The target is a putative oligoketide cyclase/lipid transport protein from Endopterygota, possibly a single domain of it, and the binder is a 120-residue nanobody (VHH). Residues are numbered sequentially along each chain, not by an antibody scheme.

Target sequence: MGFPKRSYSGKQLVGYSREQMFDVVSDVESYEKFVPWCKRSIVTSRREGYMEADLIIGFPPITERYTSVVSFVRPNVVKAESVTGILFKYLVTYWRFHPGLEHIQQSCVVDFSVDFEFKSVFHSQLAHTFLTKVVSKMEEAFLQEARRRYGSASMNALPLRMSEDK

Starting nanobody: EVQLVESGGGLVQPGGSLRLSCTTSTSLLSLIVLGWYRQAPGKQRELVASILPNGRIYYADSMKGRFTISRDNARNTVFLEMNNLTTEDTAVYYCNAQKLGDNGGLQKYWGQGTQVTVSS

Modelled complex:
């Protein structure tokens, strides 16, 4: 039996600017178009530094529906917190963007973390599936979209630190 | 905290060569970027060469072909070999390292610099 609470964090140096990566990550309305596990994304409220969205995500054999409350400060941070989920007690994602290499203007450090817990102990085995099929692939999905929007990266992405709570 | 100590500077005639060394207080494997910068009198500090993540090397255009950056991980030392020096290369040369900071961004460290003077 695993822990009901799980976390993941990773840091990468990427070949896109903070602004470019922020704009991809904060574009929640478009997630259904480029995030493989996102089946539907509808922004229901938007204010400066804040939005709410209704999301449907799929990671076989499970589909989860929830409202995401997103707060952000361009180009530095995007925080998303789930509310009203069926399976998750909570799901919190943090994206932070830091300056990259000074001689490569199109670069930044992307600091990504996820904390989550399922409501039921019977669902503890879903943590592994969520980690392997969704969480571990989040950074790649957003980098692929950055490539589509902005063209080739100025450098290959470099993992700097990755960790996963047991 | 990373401490950097440069050595190898001095006076050299035009056309000559020098090898600069930079010893670090921590393993080079724990550092993300290693590099050399220089600052000539009255000018801004400029990049000379760097070793990027994955070991890729970058040289500023004016140094290409004349300067070589390298590292010795066992001795925690970064080198800059400078050949065919001209008076335009006169400057204080600084070692630079970058490491993941506690706040998640890159934190830069600088040495005190070593003077290179090219004159006849």
């Amino acid at each position: 039996m695993g822990f009901p609470k799980r976390s993941y964090s990773g840091k990468q140096l990427v070949g896109y600017s903070r602004e470019q990566m922020f704009d991809v990550v904060s574009d929640v309305e478009s997630y259904e178009k480029f995030v493989p596990w996102c089946k539907r994304s509808i922004v229901t409220s938007r204010r400066e530094g804040y939005m709410e969205a209704d999301l449907i995500i799929g990671f076989p054999p499970i589909t989860e529906r929830y409202t995401s409350v997103v707060s952000f400060v361009r180009p530095n941070v995007v925080k998303a917190e789930s509310v009203t989920g069926i399976l998750f007690k909570y799901l919190v994602t943090y994206w932070r963007f830091h300056p990259g290499l000074e001689h490569i203007q199109q670069s930044c450090v992307v600091d990504f973390s996820v904390d989550f817990e399922f409501k039921s102990v019977f669902h503890s085995q879903l943590a592994h599936t969520f980690l392997t099929k969704v969480v571990s692939k989040m950074e790649e999905a957003f980098l692929q979209e950055a490539r589509r929007r902005y063209g080739s990266a100025s450098m290959n992405a470099l993992p700097l630190r990755m960790s996963e709570d047991k | 905290e990373v401490q950097l100590v440069e050595s190898g500077g001095g006076l050299v005639q035009p056309g000559g060569s020098l090898r600069l060394s930079c010893t670090t207080s921590t393993s080079l494997l724990s550092l993300i970027v290693l590099g050399w910068y220089r600052q000539a009198p009255g000018k801004q500090r400029e990049l000379v060469a760097s070793i990027l993540p994955n070991g890729r090397i970058y040289y500023a255009d004016s140094m290409k072909g004349r300067f070589t950056i390298s590292r010795d991980n066992a001795r925690n030392t970064v080198f800059l070999e400078m050949n065919n020096l001209t008076t335009e290369d006169t400057a204080v040369y600084y070692c630079n390292a970058q490491k993941l900071g506690d706040n998640g961004g890159l934190q830069k460290y600088w040495g005190q610099g070593t003077q290179v003077t090219v004159s006849s």

The site spans the target's strand residues K11, L13, H98, P99, V109 and D111, a loop from G100 to I104, and a second loop stretch from S154 to L160. At the start, the binder's I32 rests on target L160, its L47 and Y58 on H103, its L100 on K11 and L160, and its L106 on V109. Binder K108 forms a salt bridge with target E102.

All structures here are predicted, and every outcome is computed from them rather than measured. A script chooses the swaps, applying each candidate's to the running best.

## Candidate 1: V33N+L106R

Modelling places V33N+L106R far below the running best. Before the swaps, binder V33 in CDR1 grazes target L101, and L106 in CDR3 lies against target V109. The variant has no reliable pose, so its contacts are unknown. A long, charged arginine is plausibly a poor partner for valine, but the asparagine could also be responsible. The starting design stays.

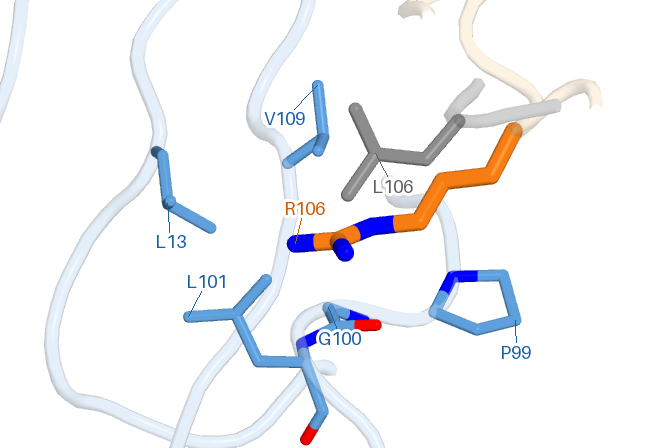
L106R, laid onto the earlier pose near target L13, L101 and V109, with the old side chain gray, the new one orange and target residues blue. Here and below, any dashes link polar atoms that lie close in one sampled model; the text follows the consensus of the predictions, so the two can differ.

## Candidate 2: L52T+L100V

For L52T+L100V, the predicted call is worse. Binder L52 in CDR2 starts out just brushing target L101, while L100 in CDR3 lies against target K11 and L160. Both replacements are shorter and branch close to the backbone, so they may not reach those partners. No dependable pose emerges to check this, and neither swap is kept.

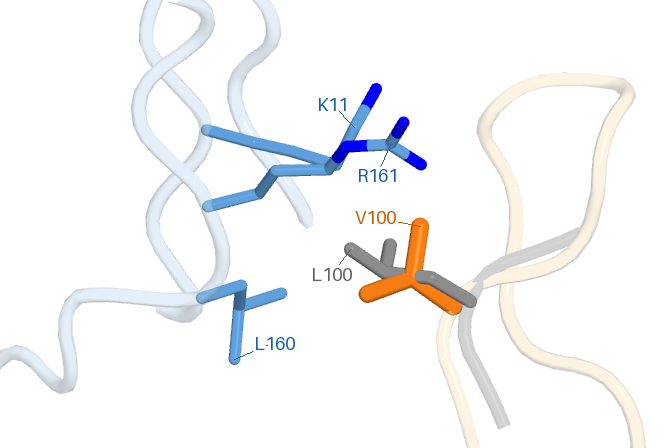
L100V with target K11, L160 and R161.

## Candidate 3: Y58F+Q98Y

The expected consequence of Y58F+Q98Y for complex formation is a gain. In CDR3, binder Q98 only skims target L101, whereas Y98 lies against it and hydrogen bonds to the backbone of target E102. Tyrosine suits such a spot, offering a ring for the leucine and a hydroxyl for the main chain.

In CDR2, position 58 loses its hydroxyl and shifts from target H103 to the nonpolar I104. Binder V33 also settles onto target L101, and framework Y37 gains a hydrogen bond to target H103. The credit cannot be divided, and both swaps carry forward.

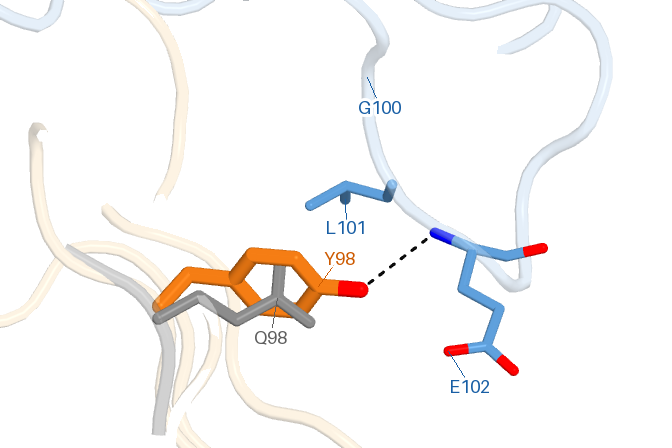
Q98Y with target G100, L101 and E102.

## Candidate 4: G104L+L106S

Computed ranking puts G104L+L106S far below the running best. Binder G104 has been making a backbone hydrogen bond to target K11, and L106 covering target G100 and V109. The variant cannot be placed with confidence. Leucine may restrict a turn that glycine allows, while serine gives up nonpolar surface. Both large losses so far remove L106, which suggests that it matters, though each includes a second swap. This pair is dropped.

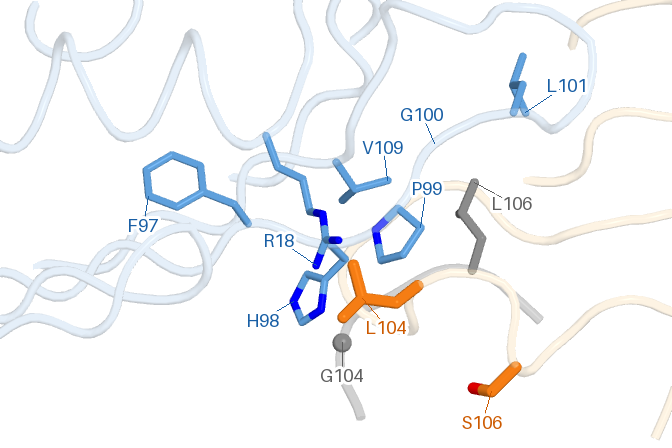
G104L+L106S, laid onto the earlier pose near target H98, P99, G100, L101 and V109.

## Candidate 5: R56Q

R56Q gets a predicted call of better. Binder R56 in CDR2 makes only glancing contact with target N156. Q56 nestles against target M155 and N156 and hydrogen bonds to the N156 backbone. As a lone swap it earns the credit, probably because a shorter polar side chain fits this loop more closely than arginine does. It joins the running best.

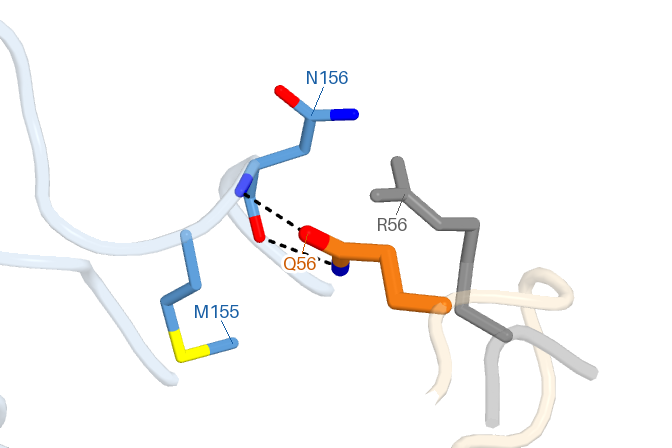
R56Q with target M155 and N156.

## Candidate 6: F58W+L100D

F58W+L100D makes no real difference to predicted complex formation. The larger binder W58 keeps target I104 and also reaches H103 and M155. Binder D100 gives up leucine's contact with target L160, stays against K11, and forms salt bridges with K11 and R161, a natural pairing for an acid.

The backbones of binder G101 and G105 gain hydrogen bonds to target K11, but binder N54 loses its packing on target L158, as does Q56 on target N156. Gains and losses may cancel, and the running best stands.

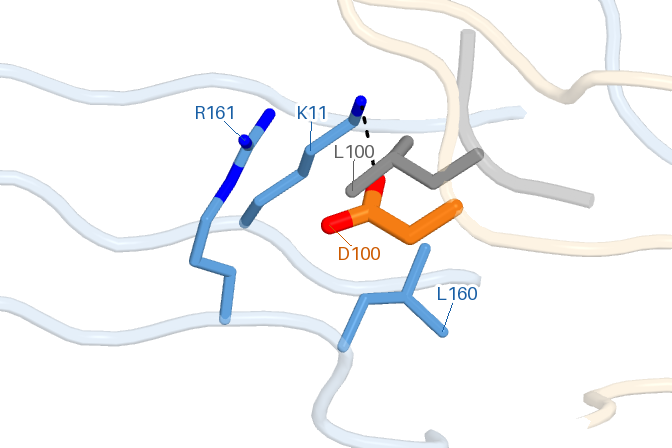
L100D with target K11, L160 and R161.

## Candidate 7: N103Y

The prediction places N103Y level with the running best. Binder N103 in CDR3 scarcely meets target H98, and tyrosine does no more. The ring apparently finds no surface to cover, and the swap is not kept.

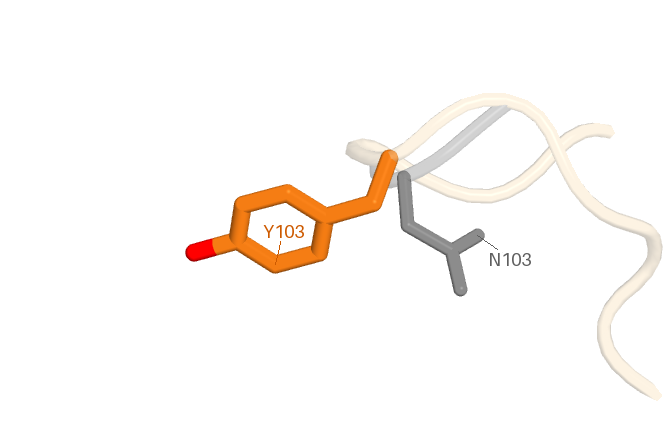
N103Y, with no target residue close enough to draw.

## Candidate 8: Q56E

On Q56E, the computed call is no difference. Binder E56 lies against target M155 and N156 and hydrogen bonds to the N156 backbone, as glutamine does. The two side chains are nearly the same shape, so fit seems to count for more here than the added negative charge. Q56 stays.

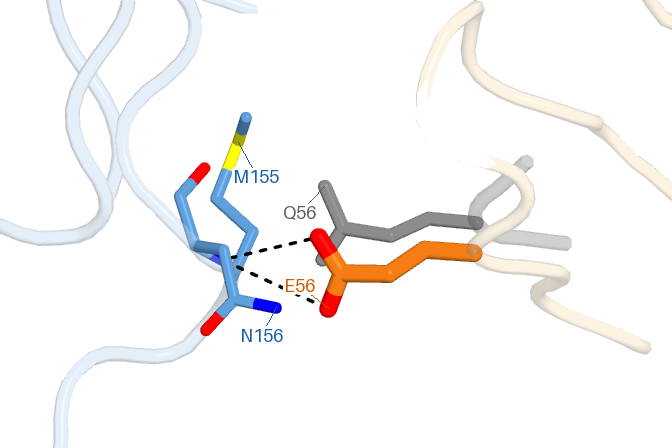
Q56E with target M155 and N156.

## Candidate 9: P53L

P53L brings a modelled gain in complex formation. Binder position 53 in CDR2 rests on target L158 both before and after, so the contact partners alone do not explain the result. Leucine may cover that nonpolar side chain more fully, or removing proline may let the loop relax. The swap carries forward.

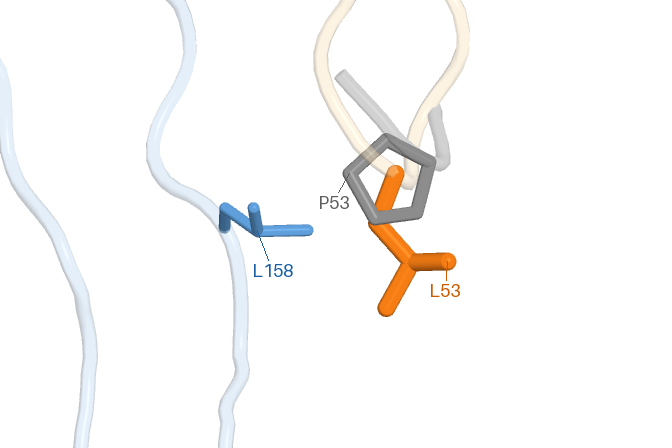
P53L with target L158.

## Candidate 10: S50L+Y98P

S50L+Y98P lands far below the running best in the prediction. Binder S50 in CDR2 sits against target H103 and hydrogen bonds to it, whereas L50 loses both interactions and only brushes target I104. Binder P98 holds no steady contact, giving up tyrosine's packing on target L101 and its bond to the E102 backbone.

Binder Y37 now leans on target H103, evidently too little to compensate. Two grips on the same target loop vanish together, so neither swap can take the blame alone. Both are discarded.

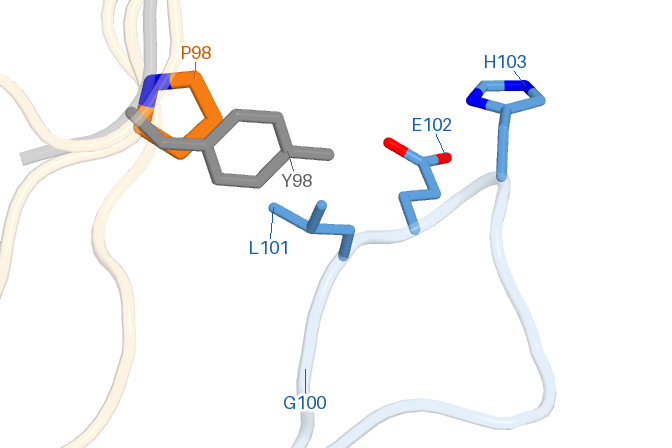
Y98P with target G100, L101, E102 and H103.

## Candidate 11: N103S

The modelled call for N103S is no difference. Binder S103, like the asparagine, stays at the fringe of target H98. With a larger and a smaller residue both ranking level, this side chain appears to contribute little. N103 remains.

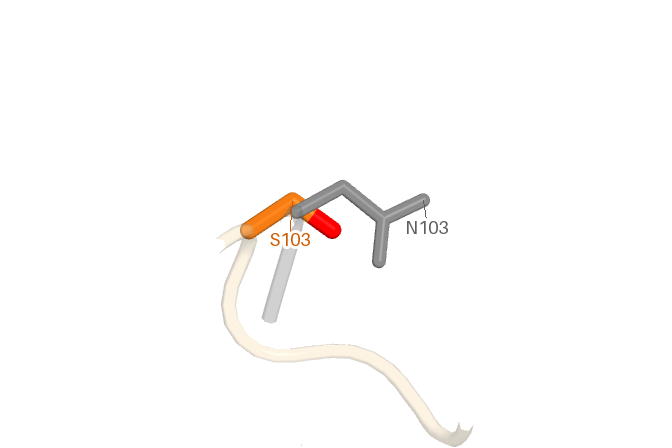
N103S, with no target residue near enough to be shown.

## Candidate 12: V33S+G105N

For complex formation, V33S+G105N is a predicted gain. Binder S33 keeps the contact that valine makes with target L101. In CDR3, G105 hardly reaches target H98, but N105 hydrogen bonds to it, an amide being a good partner for histidine.

The backbone of binder N103 also gains a hydrogen bond to target H98, and binder L106 extends its contact to target L101. A better-seated CDR3 is a plausible reason for the gain, although neither swap is tested alone. Both enter the running best.

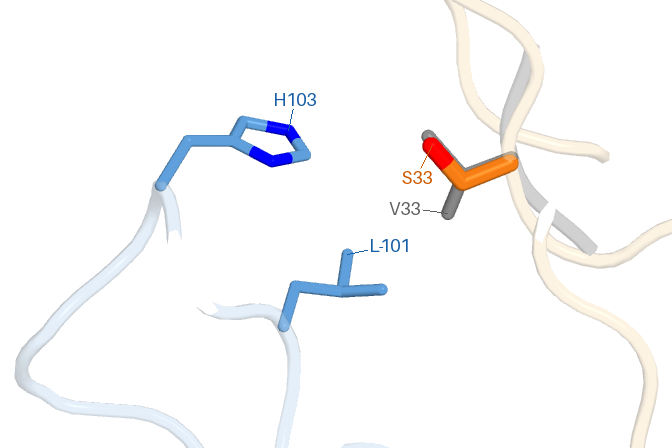
V33S with target L101 and H103.

## Candidate 13: Q56E

Modelled on the updated design, Q56E comes out level with the running best. Binder position 56 again keeps its packing on target M155 and N156 and its hydrogen bond to the N156 backbone. Amide and acid look interchangeable in both backgrounds, and Q56 is retained.

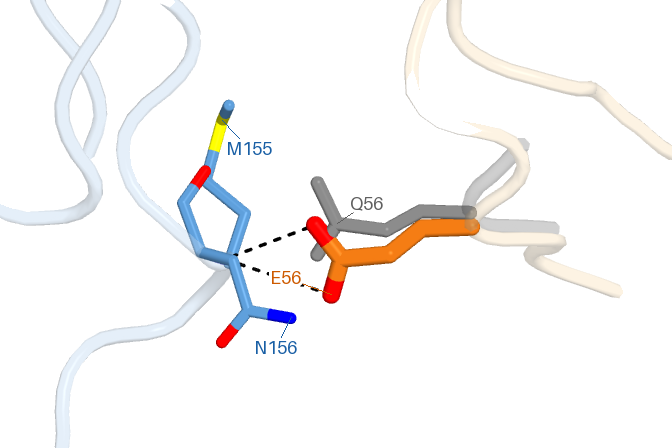
Q56E beside target M155 and N156.

## Candidate 14: L53W+L100Y

L53W+L100Y draws a predicted call of worse. The aromatics keep the leucines' partners: target L158 for binder W53, and target K11 and L160 for binder Y100. However, the backbone hydrogen bond from binder N103 to target H98 disappears. The added bulk may nudge CDR3 out of place, though it is unclear which ring would be responsible. Both leucines stay.

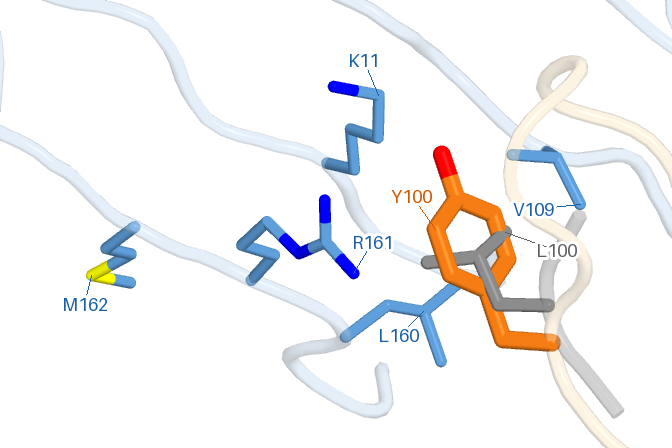
L100Y with target K11, V109, L160, R161 and M162.

## Candidate 15: N103S

N103S leaves expected complex formation about the same. Binder position 103 now hydrogen bonds to target H98 through its backbone, and serine preserves that bond. A main-chain contact need not depend on the side chain, which fits the position's earlier tolerance. The running best is unchanged.

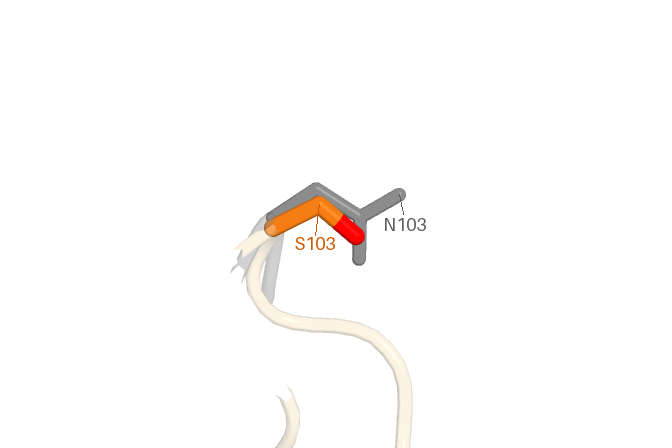
N103S, with no target residue within drawing distance.

## Candidate 16: N54S

Computation sets N54S level with the running best. Binder N54 in CDR2 lies against target L158, which the shorter serine only grazes. Binder F58 picks up target M155, while binder Q56 loses its packing on target N156. These shifts appear to offset each other, and N54 stays.

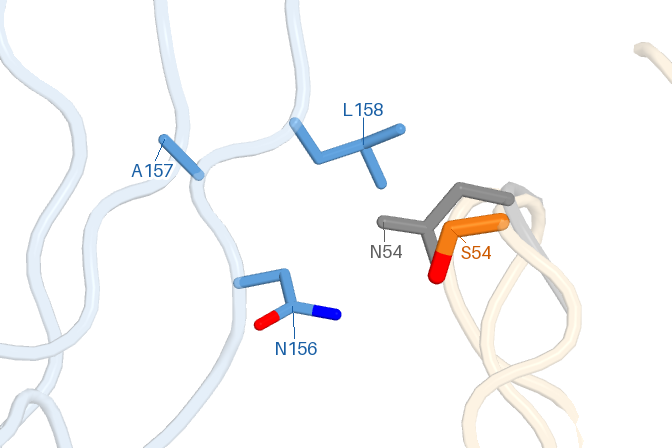
N54S with target N156, A157 and L158.

## The best design

Candidate 12 is the best overall, carrying V33S+P53L+R56Q+Y58F+Q98Y+G105N. It is predicted to bind far better than the starting design, and its modelled interface is confident.

Final nanobody: EVQLVESGGGLVQPGGSLRLSCTTSTSLLSLISLGWYRQAPGKQRELVASILLNGQIFYADSMKGRFTISRDNARNTVFLEMNNLTTEDTAVYYCNAYKLGDNGNLQKYWGQGTQVTVSS

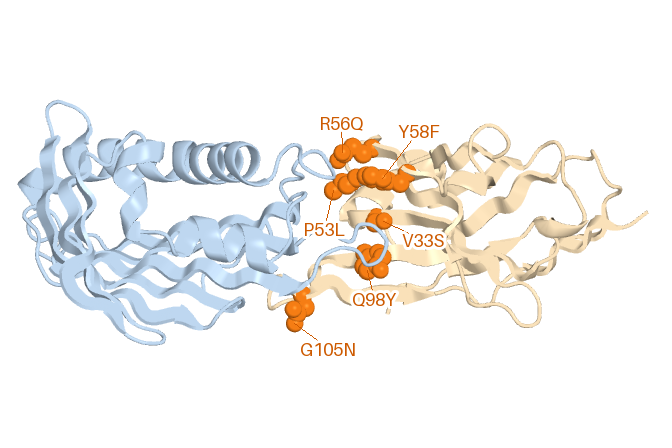
The whole final complex, with the target pale blue, the binder pale orange and side chains that differ from the start as orange spheres.

## What this target wants

The predictions favor a binder that surrounds the target's G100 to I104 loop with nonpolar surface and well-placed polar groups. Binder S33, L52, Y98 and L106 gather around target L101, with L106 also covering V109, and binder F58 meets target I104. On the polar side, binder Y37 and S50 hydrogen bond to target H103, Y98 to the target's E102 backbone, and N105 to target H98, while binder K108 pairs with the charge of target E102.

Along the second stretch, they favor leucine at binder 53 against target L158, and glutamine or glutamate over arginine at binder 56 against target M155 and N156. Binder I32 and L100 cover target L160. Aspartate at binder 100 ranks level when paired with F58W, so salt bridges to target K11 and R161 may be an alternative. Binder 103 accepts every side chain tried, and binder 54 tolerates serine.

The predictions disfavor designs that replace binder L106 with a charged or small polar residue, strip S50 and Y98 of their hydrogen bonds, shorten L52 and L100, or put large aromatics at 53 and 100. Each warning comes from paired swaps, so it applies most firmly to the combinations tried.